# Mutations in an antibody Fv against a BON domain-containing protein

The target is a BON domain-containing protein from Salinibacterium hongtaonis.

Target sequence, possibly a single domain of the protein: MIDRGVERDSIVTSPLFEIVIKGTLSDPVAALLEGFRVTEVASGWTHLVGPIPDQARLQGILSVFSYLNIELVSVNPVTHP

Starting Fv, with the heavy chain (HC) and light chain (LC) each numbered sequentially: VH: EVQLQQSGAELVKPGASVKLSCTASGFTNTFYVMHWVKQRPEQGLEWIGRIFFKDGDTKYDPKFQGKATITADTSSNTAYLQLSSLTSEDTAVYYCARSPGLAYWGQGTTLTVSS VL: DIVLTQSQKFMSTSVGDRVSVTCKASQNIGDFLAWYQQKPGQSPKALIYSADYRISGVPDRFTGSGSGTDFTLTISNVQSEDLAEYFCQQNYSTPYTFGGGTKLEIK

Predicted structure:
């Protein structure tokens, strides 16, 4: 058995971002967004929070949304004042 | 950076109504949710409800149905909490908080209901 | 309504210690649990989302863990500025609810 879950170097060191999309995510699509978790669904818009450590990860996420015709509404950092 | 600015303290008589405001500034658009939270020293934090700025959709804790009305003005990025038929139980600090979840909090507005 | 129980209302500790604040949900809420810190005279501040996602800028001595019904906020190497009340909050279903709070005192 693999002794490894993704215990989350990304949680400890990477900045968190909120992503808002139109619609809901199926489980297979949510799996492509490793490290992102739903925080709220409002009026059919899904709010996700997860780490984006660098531009390559951001571009990867955008490519998933584009390929699957998922309407991306916003991407914003989540920072502690 | 996101900032939430709440209206000033209120001293009101029982039976009156009050309308509290919360204005979001900085990194904003209309695709966020504003929450209202009540805090009393012995009762802790109570979620009142929330509004989605994009379409004005609201949800409330049933305990606040009929007491609280949440509205928003998207042109000013301002949410409002109206409390009606005020009693001493409404004396509290009221916070607004903005998505994701309750990540960003206003400074709080103290409401005192006294005769 | 989903009830969140923080069984310890008060905890006392010393600088450098490790403390754990617990939160128990009345039903399975997955990882839909957040932790907030409220220092005396201030607004709450978000620390942790989704059980274990630390918000950027929060010191790494704050760690969230757990899922389902049992959740823990662990503060390692406690500092004097950690004097605060700590609340859990669920966003699994409306009405969203908070735990009763745990006041951390530092000797």
């Amino acid at each position: 058995m693999i002794d490894r879950g993704v215990e989350r170097d990304s949680i400890v060191t990477s900045p968190l971002f909120e992503i808002v999309i139109k619609g809901t995510l199926s489980d297979p699509v949510a799996a492509l967004l490793e490290g992102f978790r739903v925080t709220e669904v409002a009026s059919g818009w899904t709010h996700l929070v997860g780490p984006i450590p660098d531009q390559a990860r951001l571009q990867g996420i955008l490519s998933v949304f584009s390929y699957l015709n998922i309407e991306l509404v916003s991407v914003n950092p989540v920072t502690h004042p | 950076e996101v900032q939430l600015q709440q209206s000033g303290a209120e001293l009101v008589k029982p039976g009156a109504s009050v309308k509290l405001s919360c204005t979001a500034s900085g990194f904003t658009n209309t695709f966020y949710v504003m929450h209202w939270v009540k805090q009393r020293p012995e009762q802790g934090l109570e979620w009142i409800g929330r509004i989605f700025f994009k379409d004005g959709d609201t949800k409330y804790d049933p305990k606040f149905q009929g007491k609280a009305t949440i509205t928003a003005d998207t042109s000013s990025n301002t949410a409002y909490l109206q409390l009606s038929s005020l009693t001493s139980e409404d004396t509290a600090v009221y916070y607004c908080a903005r998505s994701p979840g309750l990540a960003y909090w206003g400074q709080g507005t103290t409401l005192t209901v006294s005769s | 309504d989903i009830v969140l129980t923080q069984s310890q209302k008060f905890m006392s500790t010393s600088v450098g210690d490790r403390v754990s604040v617990t939160c128990k949900a009345s039903q399975n809420i997955g990882d839909f649990l957040a932790w907030y810190q409220q220092k005396p005279g201030q607004s709450p501040k978000a620390l942790i989302y989704s059980a274990d996602y630390r918000i950027s800028g929060v010191p790494d001595r704050f760690t969230g863990s757990g899922s389902g019904t049992d959740f823990t906020l662990t503060i390692s190497n406690v500092q004097s500025e950690d004097l605060a009340e700590y609340f859990c909050q669920q966003n699994y279903s409306t009405p969203y609810t908070f735990g009763g709070g745990t006041k951390l005192e530092i000797k």

However plausible, the structures and binding effects described here are computed predictions, not measurements.

## Candidate 1: HC D55N

As a result of HC D55N, predicted affinity decreases. In the starting design, HC Asp55 in CDR-H2 hydrogen-bonds to target Ser43. Asparagine is similar in size but neutral, so the charge may matter. The candidate has no reliable modelled pose in which to check this, and the starting design stays.

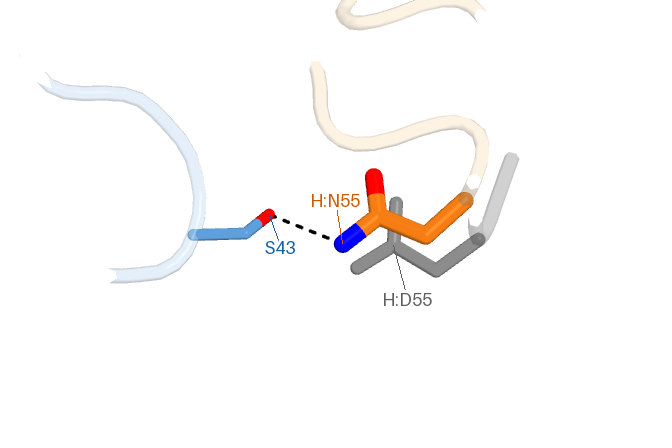
HC D55N near target Ser43, with the old side chain in gray, the new one in orange and the target in blue. The close-ups each come from a single predicted structure, whose polar contacts are dashed; the text goes by what most predictions agree on, which may be fewer bonds.

## Candidate 2: HC N29D

HC N29D is likely a setback for predicted binding. HC Asn29 in CDR-H1 only grazes target Ser74 and Asn76. Aspartate adds a negative charge, but its placement is uncertain, and such light contacts do not explain the decline. Asparagine is kept.

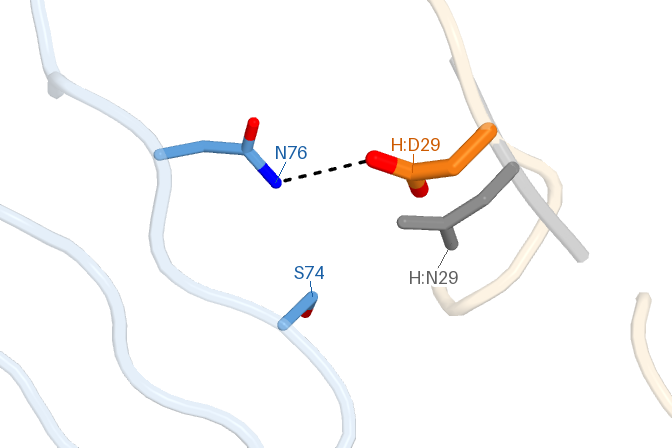
HC N29D with target Ser74 and Asn76.

## Candidate 3: HC G101L

Following HC G101L, the complex is predicted to be more stable. HC Gly101 in CDR-H3 has no persistent contact with the target, whereas leucine makes a backbone hydrogen bond to target Glu40. Replacing a flexible glycine may steady the loop in a suitable shape.

The gain comes even though LC Ser50 and Asp52 lose their bonds to target Arg37 and LC Tyr53 leaves target Ile11. The mutation is carried forward.

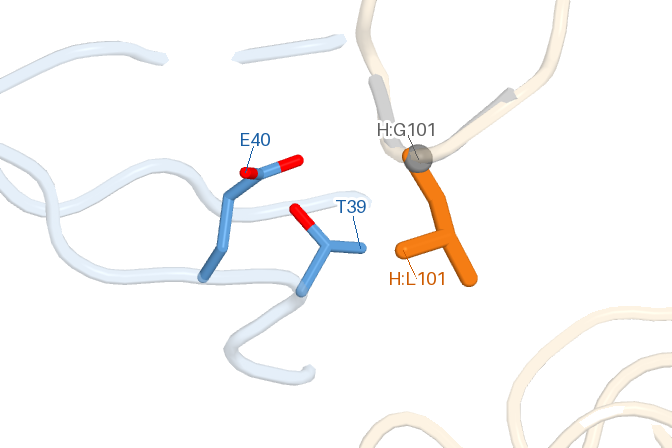
HC G101L with target Thr39 and Glu40.

## Candidate 4: LC F32K

The prediction classes LC F32K as affinity-enhancing. LC Phe32 in CDR-L1 hardly reaches target Val38, while lysine hydrogen-bonds to that residue's backbone. A flexible donor probably suits this exposed strand better than a phenyl ring does. Packing also appears between LC Asp31 and target Arg37, LC Tyr53 and target Gly50, and LC Ile55 and target Val78. The mutation joins HC G101L in the best design so far.

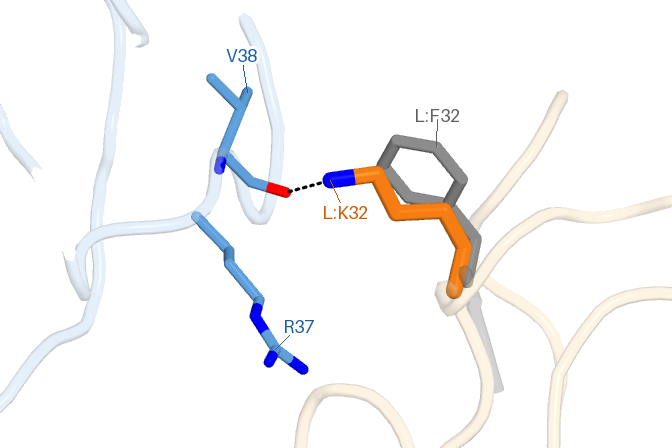
LC F32K with target Arg37 and Val38.

## Candidate 5: HC V33F

HC V33F seems to diminish predicted affinity. HC Val33 in CDR-H1 rests against target Glu40, and phenylalanine extends the contact to target Ala42 and His47. However, HC His35 and Leu101 lose their hydrogen bonds to target Glu40, which instead forms a salt bridge with HC Arg50. The ring may crowd a polar network worth more than the added packing. Valine stays.

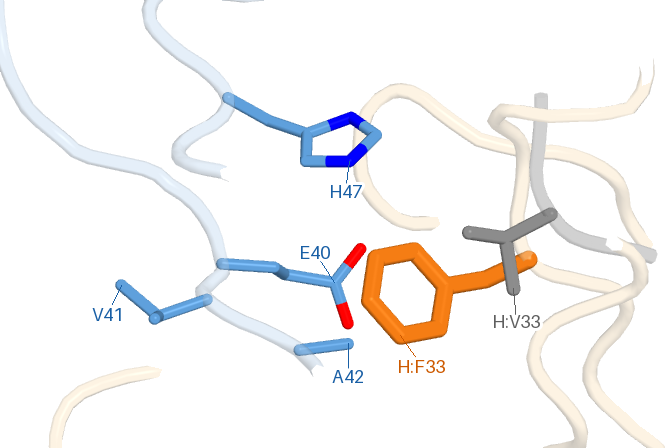
HC V33F with target Glu40, Val41, Ala42 and His47.

## Candidate 6: HC F52Y

Against the best design so far, HC F52Y is predicted to bind more weakly. HC Phe52 in CDR-H2 lies against target Ala42, Ser43 and Trp45. Tyrosine keeps these contacts and adds a hydrogen bond to target His47. Yet target Glu40 again trades its bonds with HC His35 and Leu101 for a salt bridge with HC Arg50, and LC Ile55 leaves target Val78. The hydroxyl apparently costs more elsewhere than it earns locally, and the mutation is dropped.

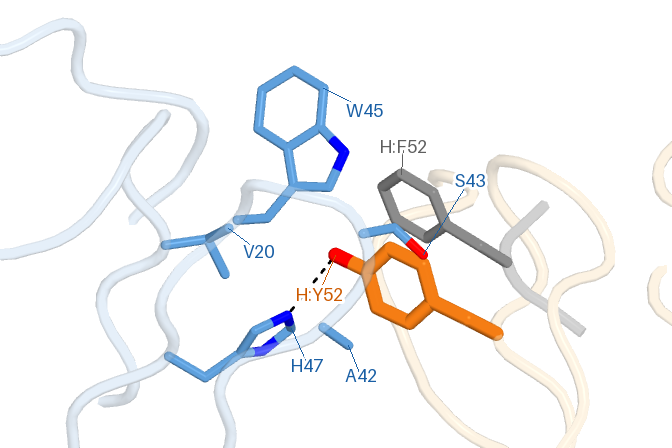
HC F52Y with target Ala42, Ser43, Trp45 and His47.

## Candidate 7: HC F31N and HC D55E

As a result of HC F31N and HC D55E together, predicted affinity falls sharply. HC Phe31 in CDR-H1 covers target Trp45 and Val73, a hydrophobic surface that a small, polar asparagine probably fits poorly. Glutamate keeps the charge of HC Asp55 but may be too long for the bond to target Ser43. No dependable pose emerges, and the loss cannot be assigned to either mutation alone. Neither is kept.

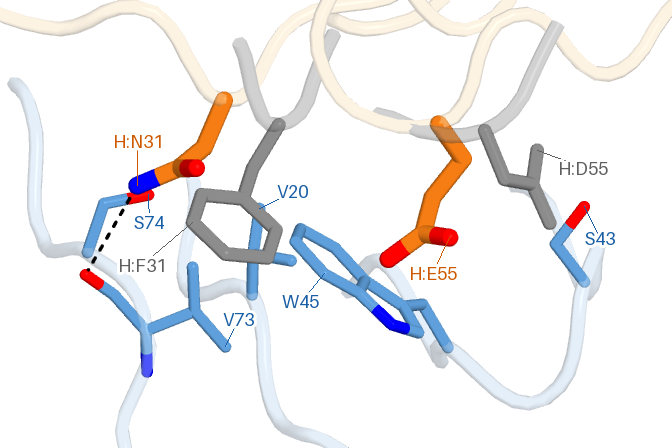
HC F31N and HC D55E with target Ser43, Trp45 and Val73.

## Candidate 8: HC K54P and HC A103L

Pairing HC K54P with HC A103L is likely an improvement in predicted binding. In CDR-H2, HC Lys54 has no lasting target contact, while proline sits against target Trp45. In CDR-H3, HC Ala103 only brushes target Val78, and the longer leucine packs against it. Both add nonpolar contact at hydrophobic spots, so either or both may be responsible.

Elsewhere, HC Leu101 settles against target Glu40, LC Tyr49 moves from target Val49 to Val78, and LC Ala46 gains a backbone hydrogen bond to target His80. HC Pro100 leaves target Val49, and LC Val58 leaves target His80. Both mutations are carried forward.

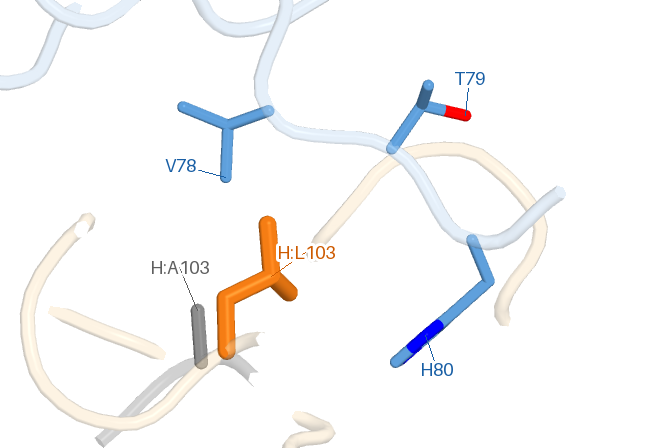
HC A103L with target Val78, Thr79 and His80.

## Candidate 9: HC D55N

Following HC D55N, now beside HC Pro54, the modelled complex is less stable. Asparagine keeps the hydrogen bond to target Ser43, so that contact does not explain the preference for aspartate. Farther away, HC Leu103 leaves target Val78, and LC Lys45 and Ala46 lose target His80. New contacts, including a hydrogen bond from HC Tyr104 to the backbone of target Thr79, apparently do not compensate. Aspartate stays.

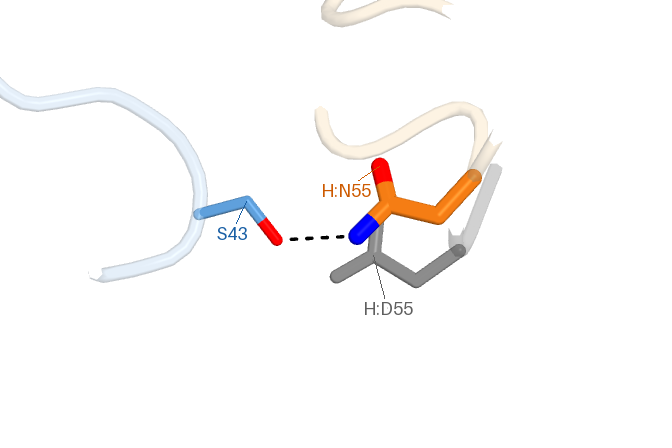
HC D55N with target Ser43.

## Candidate 10: LC D31I

The prediction classes LC D31I as strongly affinity-reducing. LC Asp31 in CDR-L1 both touches target Arg37 and forms a salt bridge with it. Isoleucine preserves only the packing, which suggests that charge pairing is the valuable part. HC Leu101 and Leu103 also lose their packing on the target, while HC Val2 and Asn29 gain contacts. The mutation is discarded.

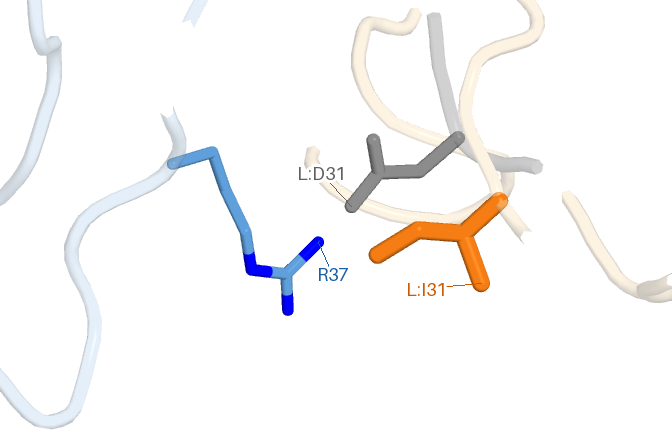
LC D31I with target Arg37.

## Candidate 11: HC V33F

HC V33F, now made alongside HC Pro54 and Leu103, seems to diminish predicted affinity greatly. As before, the ring reaches beyond target Glu40 to Ala42 and His47, and target Glu40 loses its bond to HC His35 while pairing with HC Arg50. LC Tyr49 and Tyr53 also lose contact with target Val78 and Val49, respectively. A decline in both backgrounds suggests that this position suits a small side chain, and valine remains.

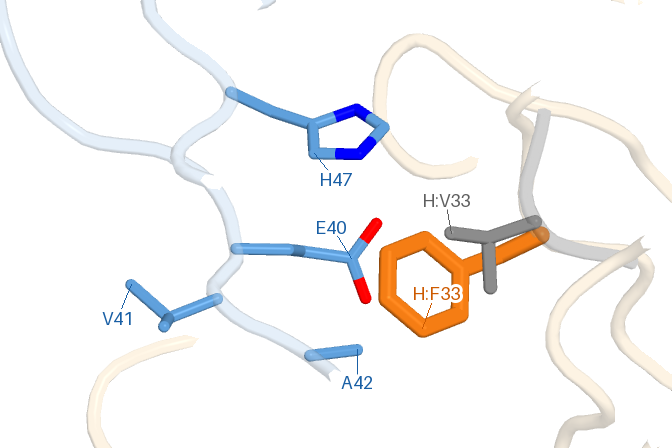
HC V33F beside target Glu40, Ala42 and His47.

## Candidate 12: LC Y96P

Compared with the best design so far, LC Y96P is predicted to bind far more weakly. LC Tyr96 in CDR-L3 lies against target Glu40 and hydrogen-bonds to it. Proline has neither the reach nor the hydroxyl, and it makes no stable contact. The pose shifts, and target Glu40 also loses HC His35 and Leu101 while gaining HC Arg50. The tyrosine probably helps organize this site, and it is retained.

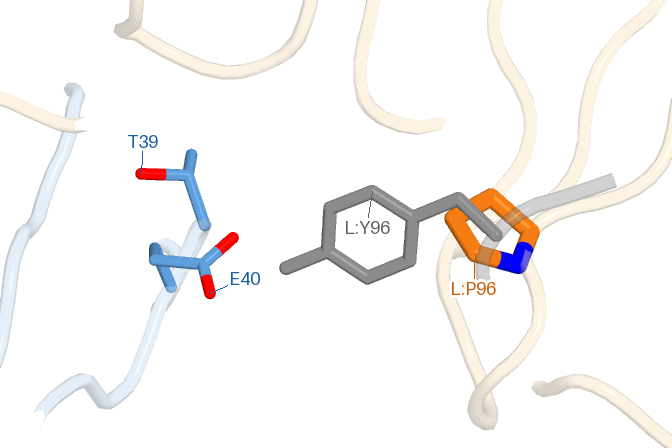
LC Y96P with target Thr39 and Glu40.

## Candidate 13: LC Y49P

As a result of LC Y49P, computed affinity drops steeply. LC Tyr49 is a framework residue that packs against target Val78, whereas proline only skims target Leu16. HC Leu103 slips from target Val78 to Pro81, and HC His35 and Leu101 lose contacts with target Glu40. Besides removing the ring, proline may distort the backbone leading into CDR-L2. The mutation is not kept.

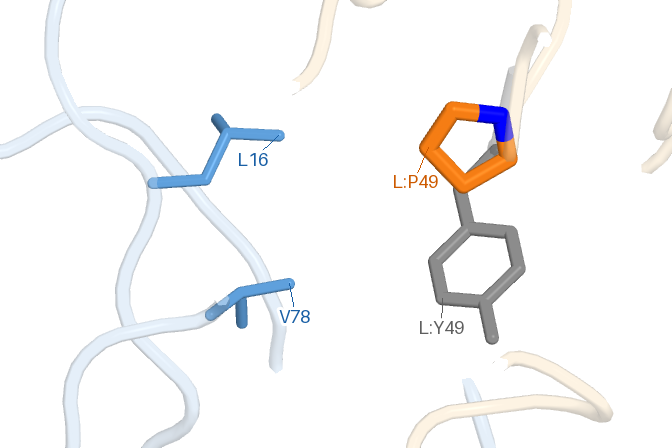
LC Y49P with target Leu16 and Val78.

## Candidate 14: HC S99D

HC S99D is likely a major setback for predicted binding. HC Ser99 in CDR-H3 sits just within reach of target Glu18 and Glu40. Aspartate would bring another negative charge close to these carboxylates. Repulsion is a reasonable inference, although the candidate yields no trustworthy pose to support it. Serine stays.

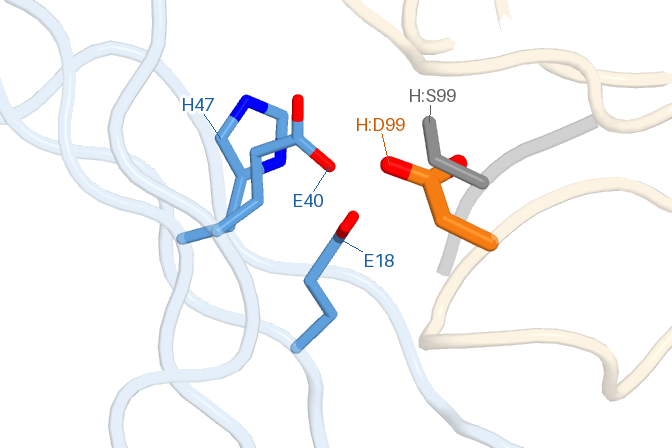
HC S99D with target Glu18, Glu40 and His47.

## Candidate 15: HC F52I

Following HC F52I, the complex is predicted to be much less stable. HC Phe52 spans target Ala42, Ser43 and Trp45, but isoleucine reaches only the alanine. The pose shifts, with HC His35 and Leu101 losing target Glu40 and HC Leu103 losing target Val78. Together with the tyrosine result, this suggests a need for a flat aromatic ring without a polar tip. Phenylalanine is retained.

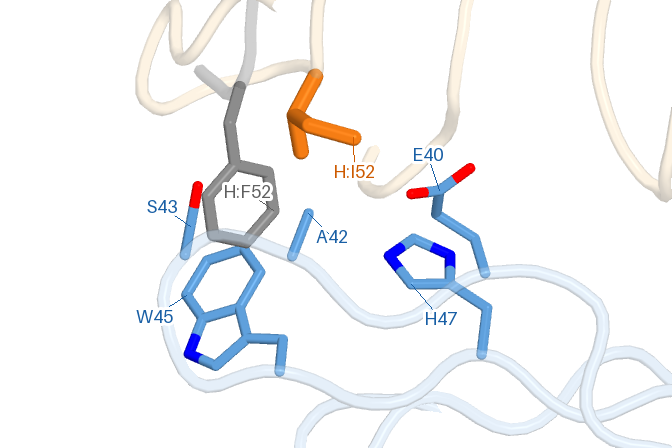
HC F52I with target Glu40, Ala42, Ser43 and Trp45.

## Candidate 16: LC S50Y

LC S50Y is classed as strongly affinity-reducing in the prediction. LC Ser50 in CDR-L2 fits against target Arg37 and makes a backbone hydrogen bond to it. Tyrosine still touches the arginine, but the bond disappears and the pose shifts, costing HC contacts with target Glu40 and Val78. The ring is probably too bulky for so close an approach, and the mutation is dropped.

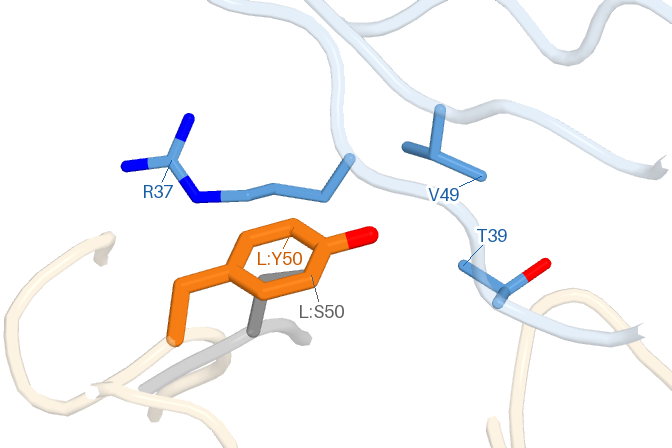
LC S50Y with target Arg37, Thr39 and Val49.

## Candidate 17: HC V33F and LC Y53F

HC V33F combined with LC Y53F seems to cut predicted affinity severely. LC Tyr53 in CDR-L2 hydrogen-bonds to target Arg37 and the backbone of target Gly35. Phenylalanine, lacking the hydroxyl, loses those bonds and the packing on target Gly35, Gly50 and Pro51, though it still touches target Leu16, Arg37 and Val49.

HC Phe33 again reaches target Ala42 and His47, while HC Phe52 loses the alanine. Since HC V33F is already very unfavorable alone in this background, the cost of LC Y53F cannot be separated out. Neither mutation is kept.

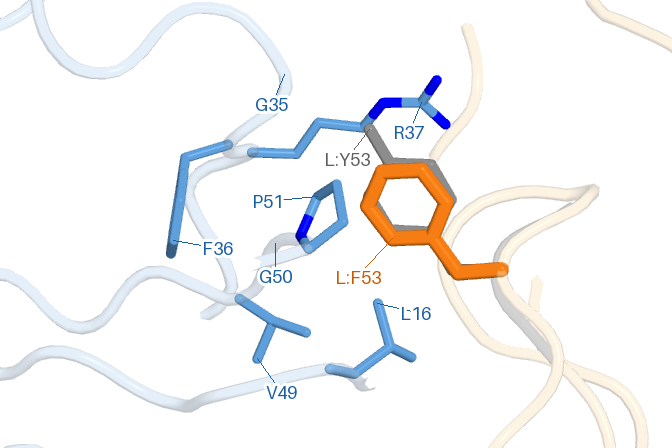
LC Y53F with target Leu16, Gly35, Arg37, Val49, Gly50 and Pro51.

## Candidate 18: LC S50R

Relative to the best design so far, LC S50R gives far weaker predicted binding. It puts a long, positive side chain where serine fits closely against target Arg37. The candidate cannot be placed with confidence. Charge repulsion may contribute, but bulk would account for both this result and that of tyrosine. Serine remains.

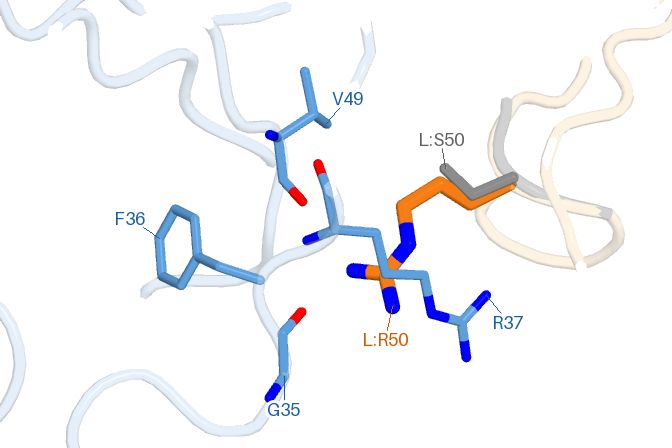
LC S50R laid onto the earlier design's pose, with target Gly35, Phe36, Arg37 and Val49.

## The design with HC K54P, G101L, A103L and LC F32K

The best design overall is candidate 8, which carries HC K54P, HC G101L, HC A103L and LC F32K. It is predicted to bind far better than the starting design, and its interface is modelled with moderate confidence.

Final sequence: VH: EVQLQQSGAELVKPGASVKLSCTASGFTNTFYVMHWVKQRPEQGLEWIGRIFFPDGDTKYDPKFQGKATITADTSSNTAYLQLSSLTSEDTAVYYCARSPLLLYWGQGTTLTVSS VL: DIVLTQSQKFMSTSVGDRVSVTCKASQNIGDKLAWYQQKPGQSPKALIYSADYRISGVPDRFTGSGSGTDFTLTISNVQSEDLAEYFCQQNYSTPYTFGGGTKLEIK

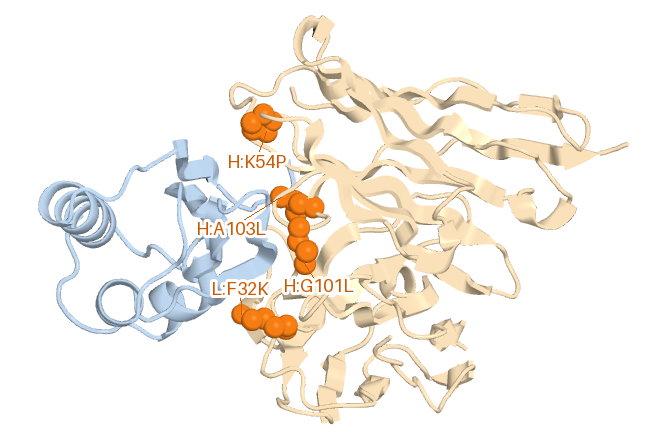
The whole final complex, with the target in pale blue, the binder in pale orange and the side chains that differ from the start as orange spheres.

## What this target wants from a binder

Around target Arg37, the predictions favor acidic partners and a close fit. LC Asp31 and Asp52 supply salt bridges, while a small LC Ser50 and the broadly packed LC Tyr53 add hydrogen bonds. Along the adjoining target backbone at Val38 and Thr39, they favor polar side chains such as LC Lys32 and Asn91.

At target Glu40, the favored arrangement has hydrogen bonds from HC His35 and LC Tyr96, flanked by a compact HC Val33 and by HC Leu101. A salt bridge from HC Arg50 to this glutamate appears only in candidates that fare worse, so it seems a poor goal.

The hydrophobic patches favor nonpolar cover. HC Phe31, Phe52 and Pro54 surround target Trp45, with HC Asp55 bonding to target Ser43 nearby. HC Pro100 and Leu103 join LC Tyr49 and Ile55 on target Val78.

Overall, the predictions favor building contacts from positions that make few or none, while preserving established ones. They disfavor bulk at HC Val33 or LC Ser50, an acid at HC Asn29 or Ser99, loss of charge at LC Asp31 or HC Asp55, tyrosine or isoleucine at HC Phe52, and proline in place of LC Tyr49 or Tyr96.